Student: What chemical problem does this site pose for a binder?

Tutor: The target is a putative pre-16S rRNA nuclease from Alphaproteobacteria, possibly just one domain of it. The site mixes greasy phenylalanine and leucine side chains with polar groups and positive charges. A binder must cover the former without stranding the latter away from water. Every structure and outcome here is a prediction, with no measured affinity behind it.

Student: The target sequence is: MDATNPAELAQFADALQGSGRLLGIDLGTKTIGLAISDENWAISSPVRTIKRTKFTPDVQAMLEFATAERVSGIVIGLPLNMDGSEGPRAQSSRAFARNLSRLTELPIQLWDESLSTSEALEGVSAKKAAQMKADGKLDALAASLILQGCCDAMRALPPR

The starting design, a 93-residue minibinder, is: MTKEELAKELAELLRVMGLDEWAEAVAKEPSDDNINIQGYVEIKLNKGETVTKEDIVDEILEVNGITDPEERARARERLLNDPPAALKEIYSR

Predicted starting complex, target first:
């Protein structure tokens, strides 16, 4: 999986046959932020944050949600370094995606988080950002911004 | 889970797989990065598949992004021969 490969995004869109609700994921060390899109990839919305425990229970909770919401594909943020290189967090995200692919038939797309904007909190005070983090809302918001970037890119693909 | 609790869980899974040396190595070198190794071993266990020490080594190399062929070969050899020391080196990268 390659988060910056346009051919890979087109293959992801082809697997979805041009539409389908997407689940967006922001992987943190201690949390998983969740977001969901509409079927036409117009809008993503934050859902919630899962506190990480162990791989299998966390993923089972996530996949149960995906089933209940009729999700057709999964988008996972790839947190690249500022220079575009991969650090430990990006490697961990790839490992998570690889394990997840062993547990679901849903197509999975890694998405370069820099393509979705790092300015999600522009205009939010440090105090409000800290409160959102404590409430678990910040991780879900981050997931929605990752997912929105991928949705925008999917809608910009040539007709399929 | 703390990295110490995660290391304990992974060590227990590795003992079920018959990898007692590796269970001890992981317990000595806790890391948050072990969550994906734990997931890998747990998936294999739930499918009734076995995991060899070579499989663990190769998955550790993948999770830690060790892709340069010469670096990977050296790290693989060290992980197979002296797991605690090699893990300590990798986790301090």
């Amino acid at each position: 999986m390659d988060a910056t490969n346009p051919a890979e995004l087109a293959q992801f869109a082809d697997a979805l046959q041009g539409s389908g609700r997407l689940l967006g994921i922001d992987l943190g060390t201690k949390t998983i932020g969740l977001a969901i899109s509409d079927e036409n990839w117009a809008i993503s919305s934050p859902v919630r944050t899962i506190k990480r425990t162990k791989f299998t229970p966390d993923v089972q909770a996530m996949l149960e949600f995906a089933t209940a919401e009729r999700v057709s594909g999964i988008v996972i943020g790839l947190p690249l370094n500022m220079d575009g290189s991969e650090g430990p967090r990006a490697q961990s995200s790839r490992a998570f995606a690889r394990n997840l692919s062993r547990l679901t038939e849903l197509p999975i797309q890694l998405w370069d988080e820099s393509l979705s904007t790092s300015e999600a909190l522009e205009g939010v005070s440090a105090k409000k950002a800290a409160q959102m983090k404590a409430d678990g809302k910040l991780d879900a918001l981050a997931a929605s911004l990752i997912l929105q970037g991928c949705c925008d890119a999917m809608r910009a693909l040539p007709p399929r | 889970m703390t990295k110490e609790e995660l290391a304990k869980e992974l060590a227990e899974l590795l003992r079920v797989m018959g990898l007692d040396e590796w269970a001890e190595a992981v317990a000595k070198e806790p890391s948050d990065d072990n969550i994906n190794i734990q997931g890998y071993v747990e998936i294999k266990l739930n499918k009734g598949e076995t995991v060899t020490k070579e499989d663990i080594v190769d998955e550790i190399l993948e999770v830690n992004g060790i892709t340069d062929p010469e670096e990977r070969a050296r790290a693989r050899e060290r992980l197979l021969n002296d797991p605690p020391a090699a893990l300590k080196e990798i986790y301090s990268r």

What does the first step, Y40L in the binder's third helix, do?

Tutor: It brings a large predicted loss. Y40 lies against target R102, and with leucine the model finds no reliable way to place the binder. An aromatic ring can stack on arginine's flat, charged end, which leucine cannot imitate.

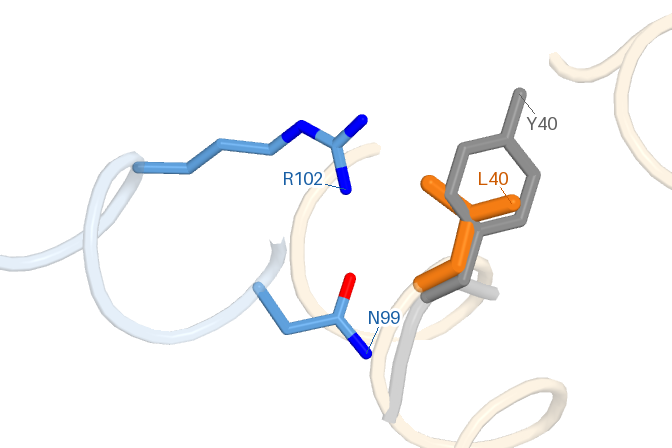
Y40L near target N99 and R102, with the old side chain in gray, the new one in orange and target residues in blue. These views use one predicted model apiece and draw its polar contacts as dashes; only those that persist from model to model count as bonds in the text.

Student: And Y40Q, at the same position?

Tutor: Predicted affinity is again much lower, and the binding mode is again uncertain. Neither a greasy nor a polar substitute serves, which suggests that the ring matters. The starting design remains the running best.

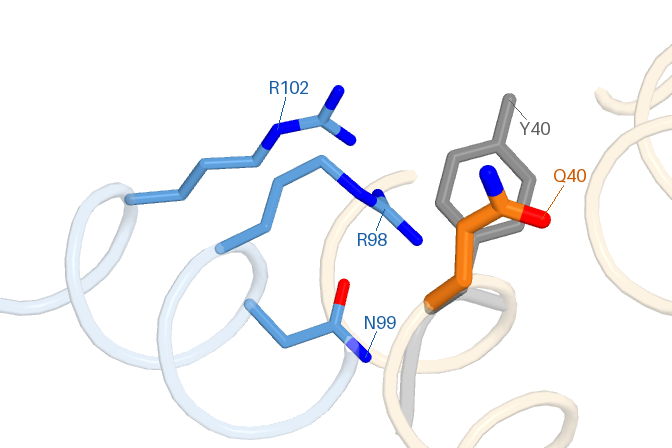
Y40Q with target R98, N99 and R102.

Student: What about V41I, next door?

Tutor: This is predicted to bind better and becomes the running best. Neither side chain keeps a steady contact with the target. Elsewhere, binder I35 gains packing on target F55 and binder E62 on target R98, while binder M1 loses a backbone hydrogen bond to target K30. The extra carbon may adjust how the helix sits, an indirect effect.

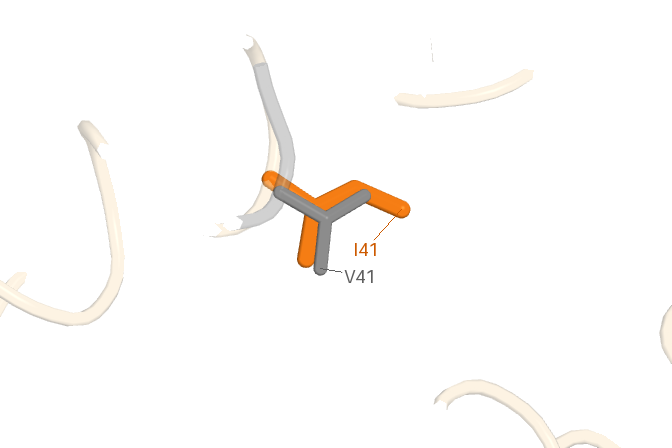
V41I, with no target residue near enough to be drawn.

Student: With I41 carried forward, how does I43L fare in the same helix?

Tutor: Predicted binding is sharply reduced. I43 rests on target F55, N99 and L103. Leucine keeps those contacts and adds target R102, so the contacts don't explain the loss. Isoleucine branches closer to the backbone, and that shape may fit better.

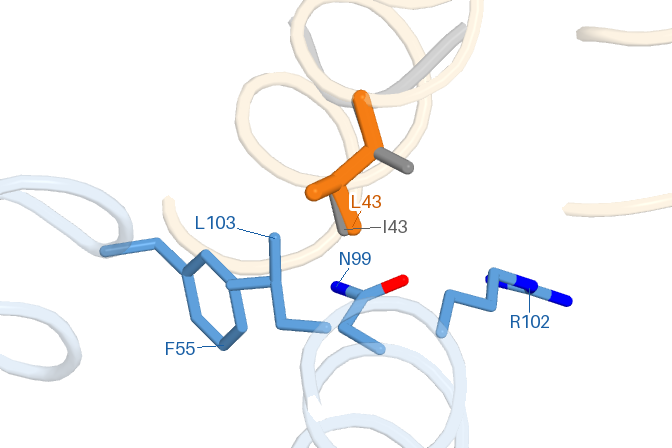
I43L among target F55, N99, R102 and L103.

Student: What happens with L6S, in the first helix?

Tutor: Predicted affinity is lower. L6 only grazes target T53, serine makes no lasting contact, and binder E62 loses its packing on target R98. A small polar side chain may give the binder's own fold less support.

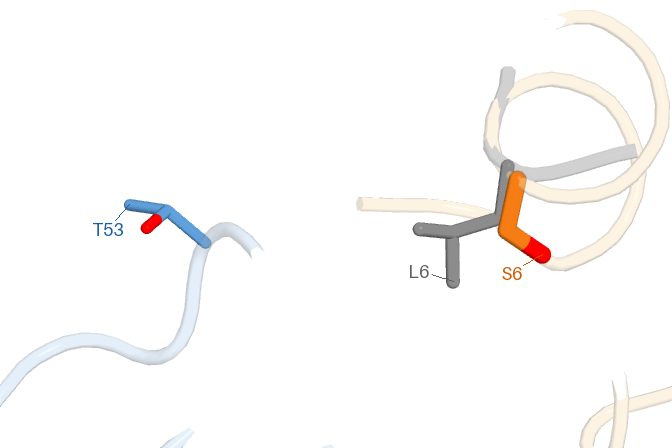
L6S beside target T53.

Student: And D33L, in the third helix?

Tutor: The binder is far less likely to bind, by the model. D33 hardly reaches target S92, whereas leucine packs against it. Setting a greasy group against a hydroxyl, or losing a negative charge near a positive site, could be the cost.

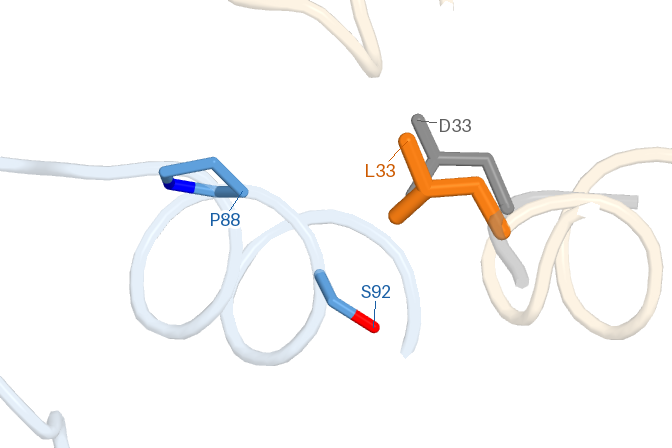
D33L near target P88 and S92.

Student: What does N36S do, one turn along?

Tutor: It is predicted to bind worse. N36 hydrogen-bonds to both the side chain and backbone of target S92 and packs on target A95. Serine, probably too short, keeps only the bond from its own backbone to target N99. A new salt bridge between binder E59 and target R102 does not appear to compensate.

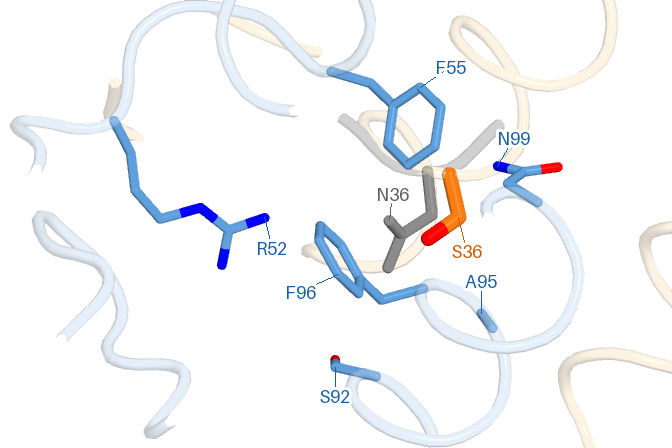
N36S with target residues including S92, A95, F96 and N99.

Student: How about Q38W, also in that helix?

Tutor: The predicted loss is large. In the running best, Q38 just brushes target K54. Tryptophan packs on that lysine, and the bridge from binder E59 to target R102 appears here too. These gains don't account for the result, though so bulky a ring may be hard to accommodate.

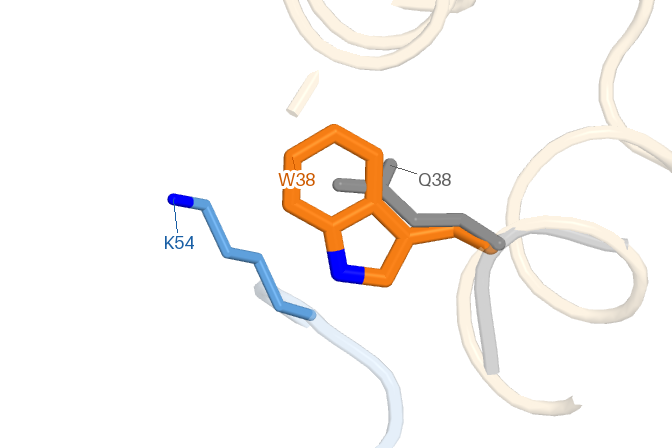
Q38W beside target K54.

Student: And K47A, further along?

Tutor: Predicted binding is essentially unchanged. K47 hydrogen-bonds to the backbone of target R102, and alanine gives that up. The bond seems to be worth little, perhaps because water serves as well. The running best keeps its lysine.

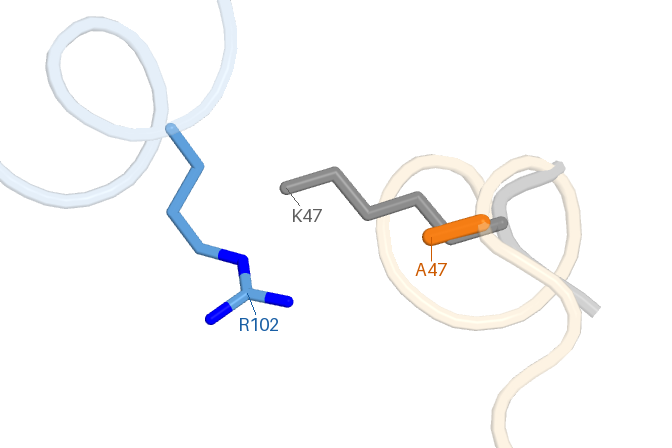
K47A near target R102.

Student: What comes of E9R, in the first helix?

Tutor: Predicted affinity is much lower. E9 packs against target K54 and forms a salt bridge with it. Arginine puts a positive charge beside that lysine instead, so attraction probably turns into repulsion.

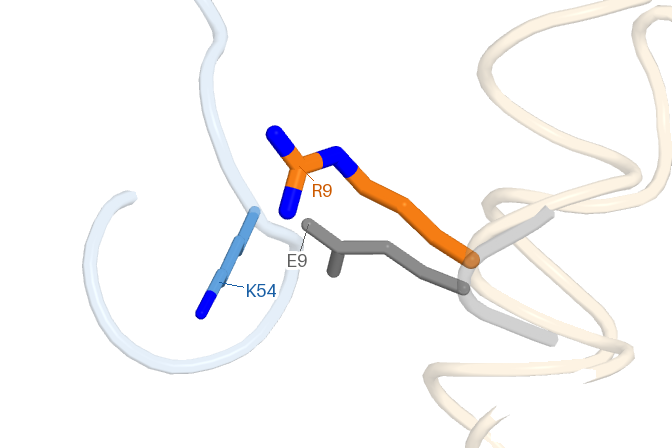
E9R beside target K54.

Student: What about I35Y, in the third helix?

Tutor: That gives a large predicted gain and joins I41 in the running best. I35 packs on target K54 and F55. Tyrosine keeps both, adds target R52, D58 and F96, and hydrogen-bonds to D58. It seems to suit this mixed pocket, offering a ring to the phenylalanines and a hydroxyl to the carboxylate. Binder N36 also gains packing on target F96, and binder M1 a backbone hydrogen bond with target R52.

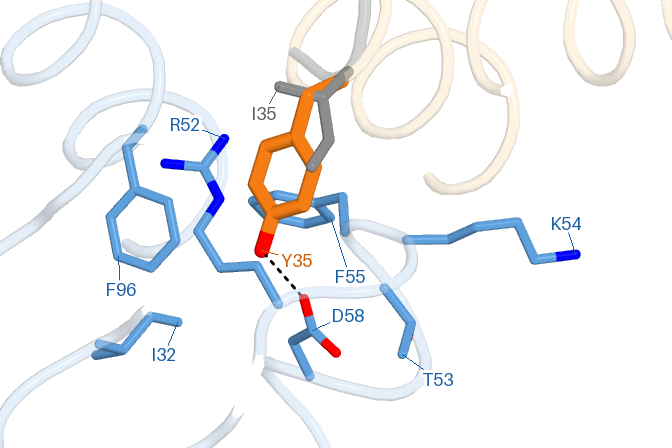
I35Y with target residues including R52, K54, F55, D58 and F96.

Student: On that background, how does I43M fare?

Tutor: It is predicted to bind worse. I43 now touches target F55, N99, R102 and L103, and flexible methionine loses F55. Since leucine keeps that contact and also fares poorly, the likelier common explanation is a preference for isoleucine's shape.

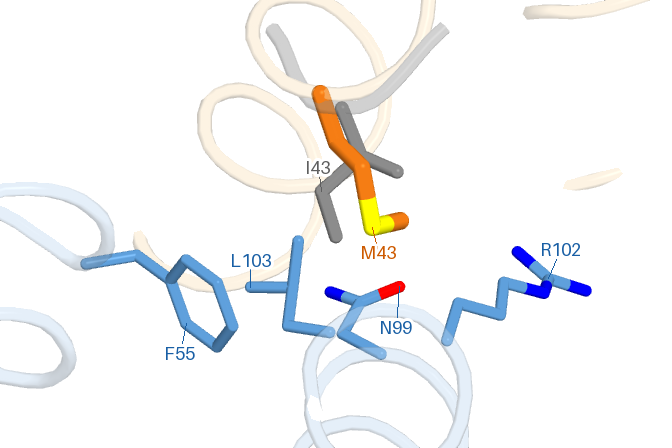
I43M among target F55, N99, R102 and L103.

Student: And G39L, a turn earlier in the helix?

Tutor: Predicted binding is greatly reduced. G39 sits in light contact with target F55 and N99, and with leucine no dependable complex emerges. Glycine probably lets the helix approach closely where a large side chain has no room.

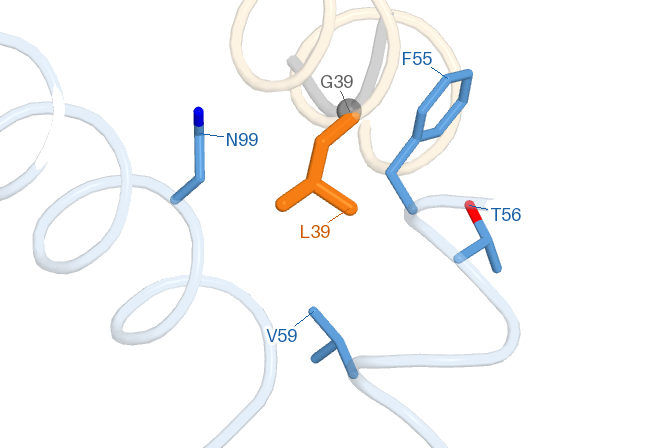
G39L with target F55, T56, V59 and N99.

Student: What does N64L do, in the fourth helix?

Tutor: Predicted affinity stays about level. Both side chains merely skim target Q91, although binder V63 loses its packing on target A95. This looks like a tolerant edge position, and the mutation is not kept.

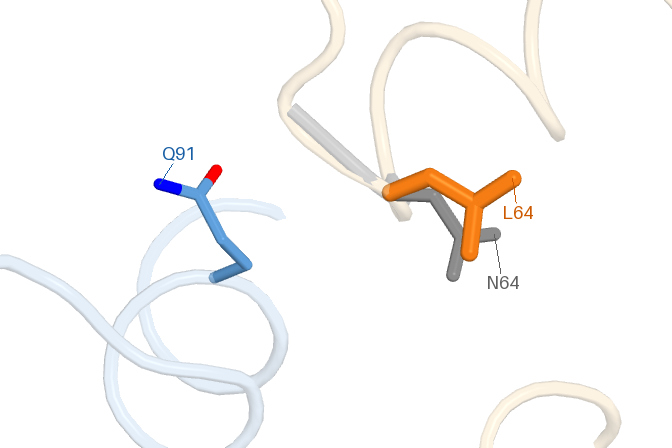
N64L near target Q91.

Student: And K44Y, back in the third helix?

Tutor: There is no clear predicted gain or loss. K44 scarcely touches target R102, while tyrosine packs on it and hydrogen-bonds to it. Meanwhile binder K47 loses its bond to that arginine's backbone. The new contacts seem to add little overall, and K44 stays.

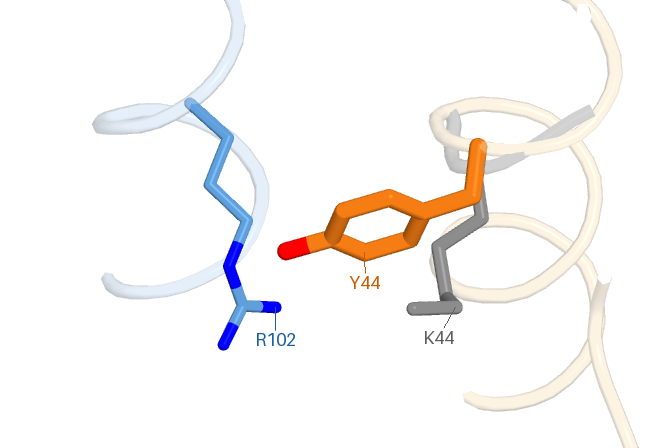
K44Y beside target R102.

Student: What happens with N36Q?

Tutor: The binder is about as likely to bind, by the model. Glutamine preserves asparagine's bonds to target S92 and N99 and its packing on target A95 and F96. It adds a side-chain bond to N99, and binder D32 gains a salt bridge with target R52. Taken with the serine result, this suggests that an amide with enough reach is what counts. The running best keeps N36.

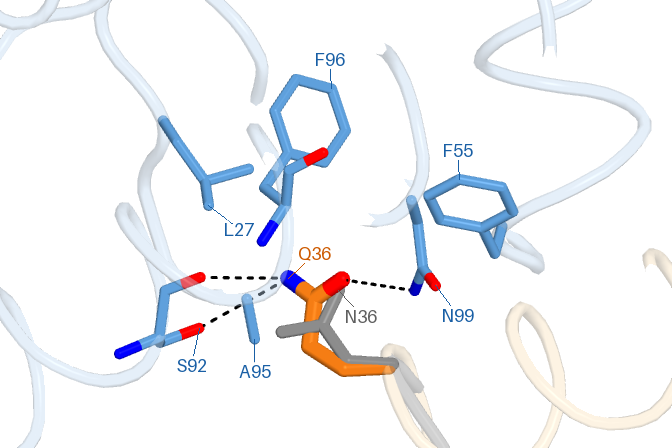
N36Q with target residues including S92, A95, F96 and N99.

Student: And E49H, in the loop after that helix?

Tutor: Predicted binding is effectively unchanged, so the mutation is left behind. E49 forms a salt bridge with target R102, and histidine has no stable contact. Water may weaken this charge pair enough to make it dispensable.

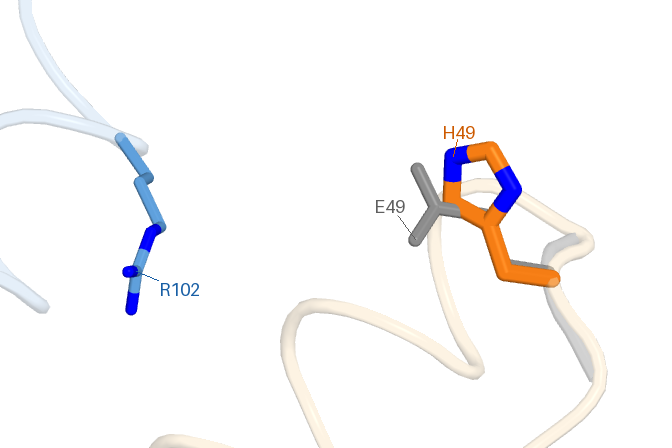
E49H near target R102.

Student: Which design is best overall?

Tutor: The one carrying V41I and I35Y, which is predicted to bind far better than the start, with a confidently modelled interface. Its sequence is: MTKEELAKELAELLRVMGLDEWAEAVAKEPSDDNYNIQGYIEIKLNKGETVTKEDIVDEILEVNGITDPEERARARERLLNDPPAALKEIYSR

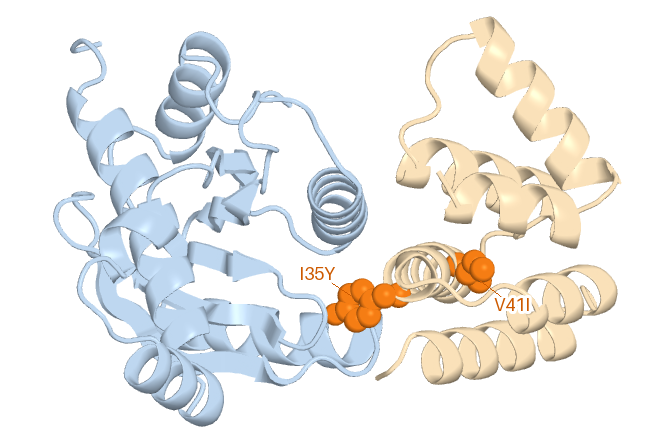
The whole final complex, with the target in pale blue, the binder in pale orange and the side chains changed from the start as orange spheres.

Student: So what does this target want from a binder?

Tutor: The predictions favor an interface built on the binder's third helix. They favor tyrosine at 35, reaching target F55, F96 and D58, an amide at 36 for target S92, and isoleucine at 43 against target F55 and L103. Glycine at 39 and tyrosine at 40 are worth keeping, as is the negative charge at 9 facing target K54. Isoleucine at 41 and leucine at 6 seem to help indirectly, while 44, 47, 49 and 64 tolerate the substitutions tried.

They disfavor bulk at 38 or 39, leucine at 33, a short side chain at 36 and a positive charge at 9. Extra contacts alone do not bring a predicted gain; shape and chemistry have to suit the spot.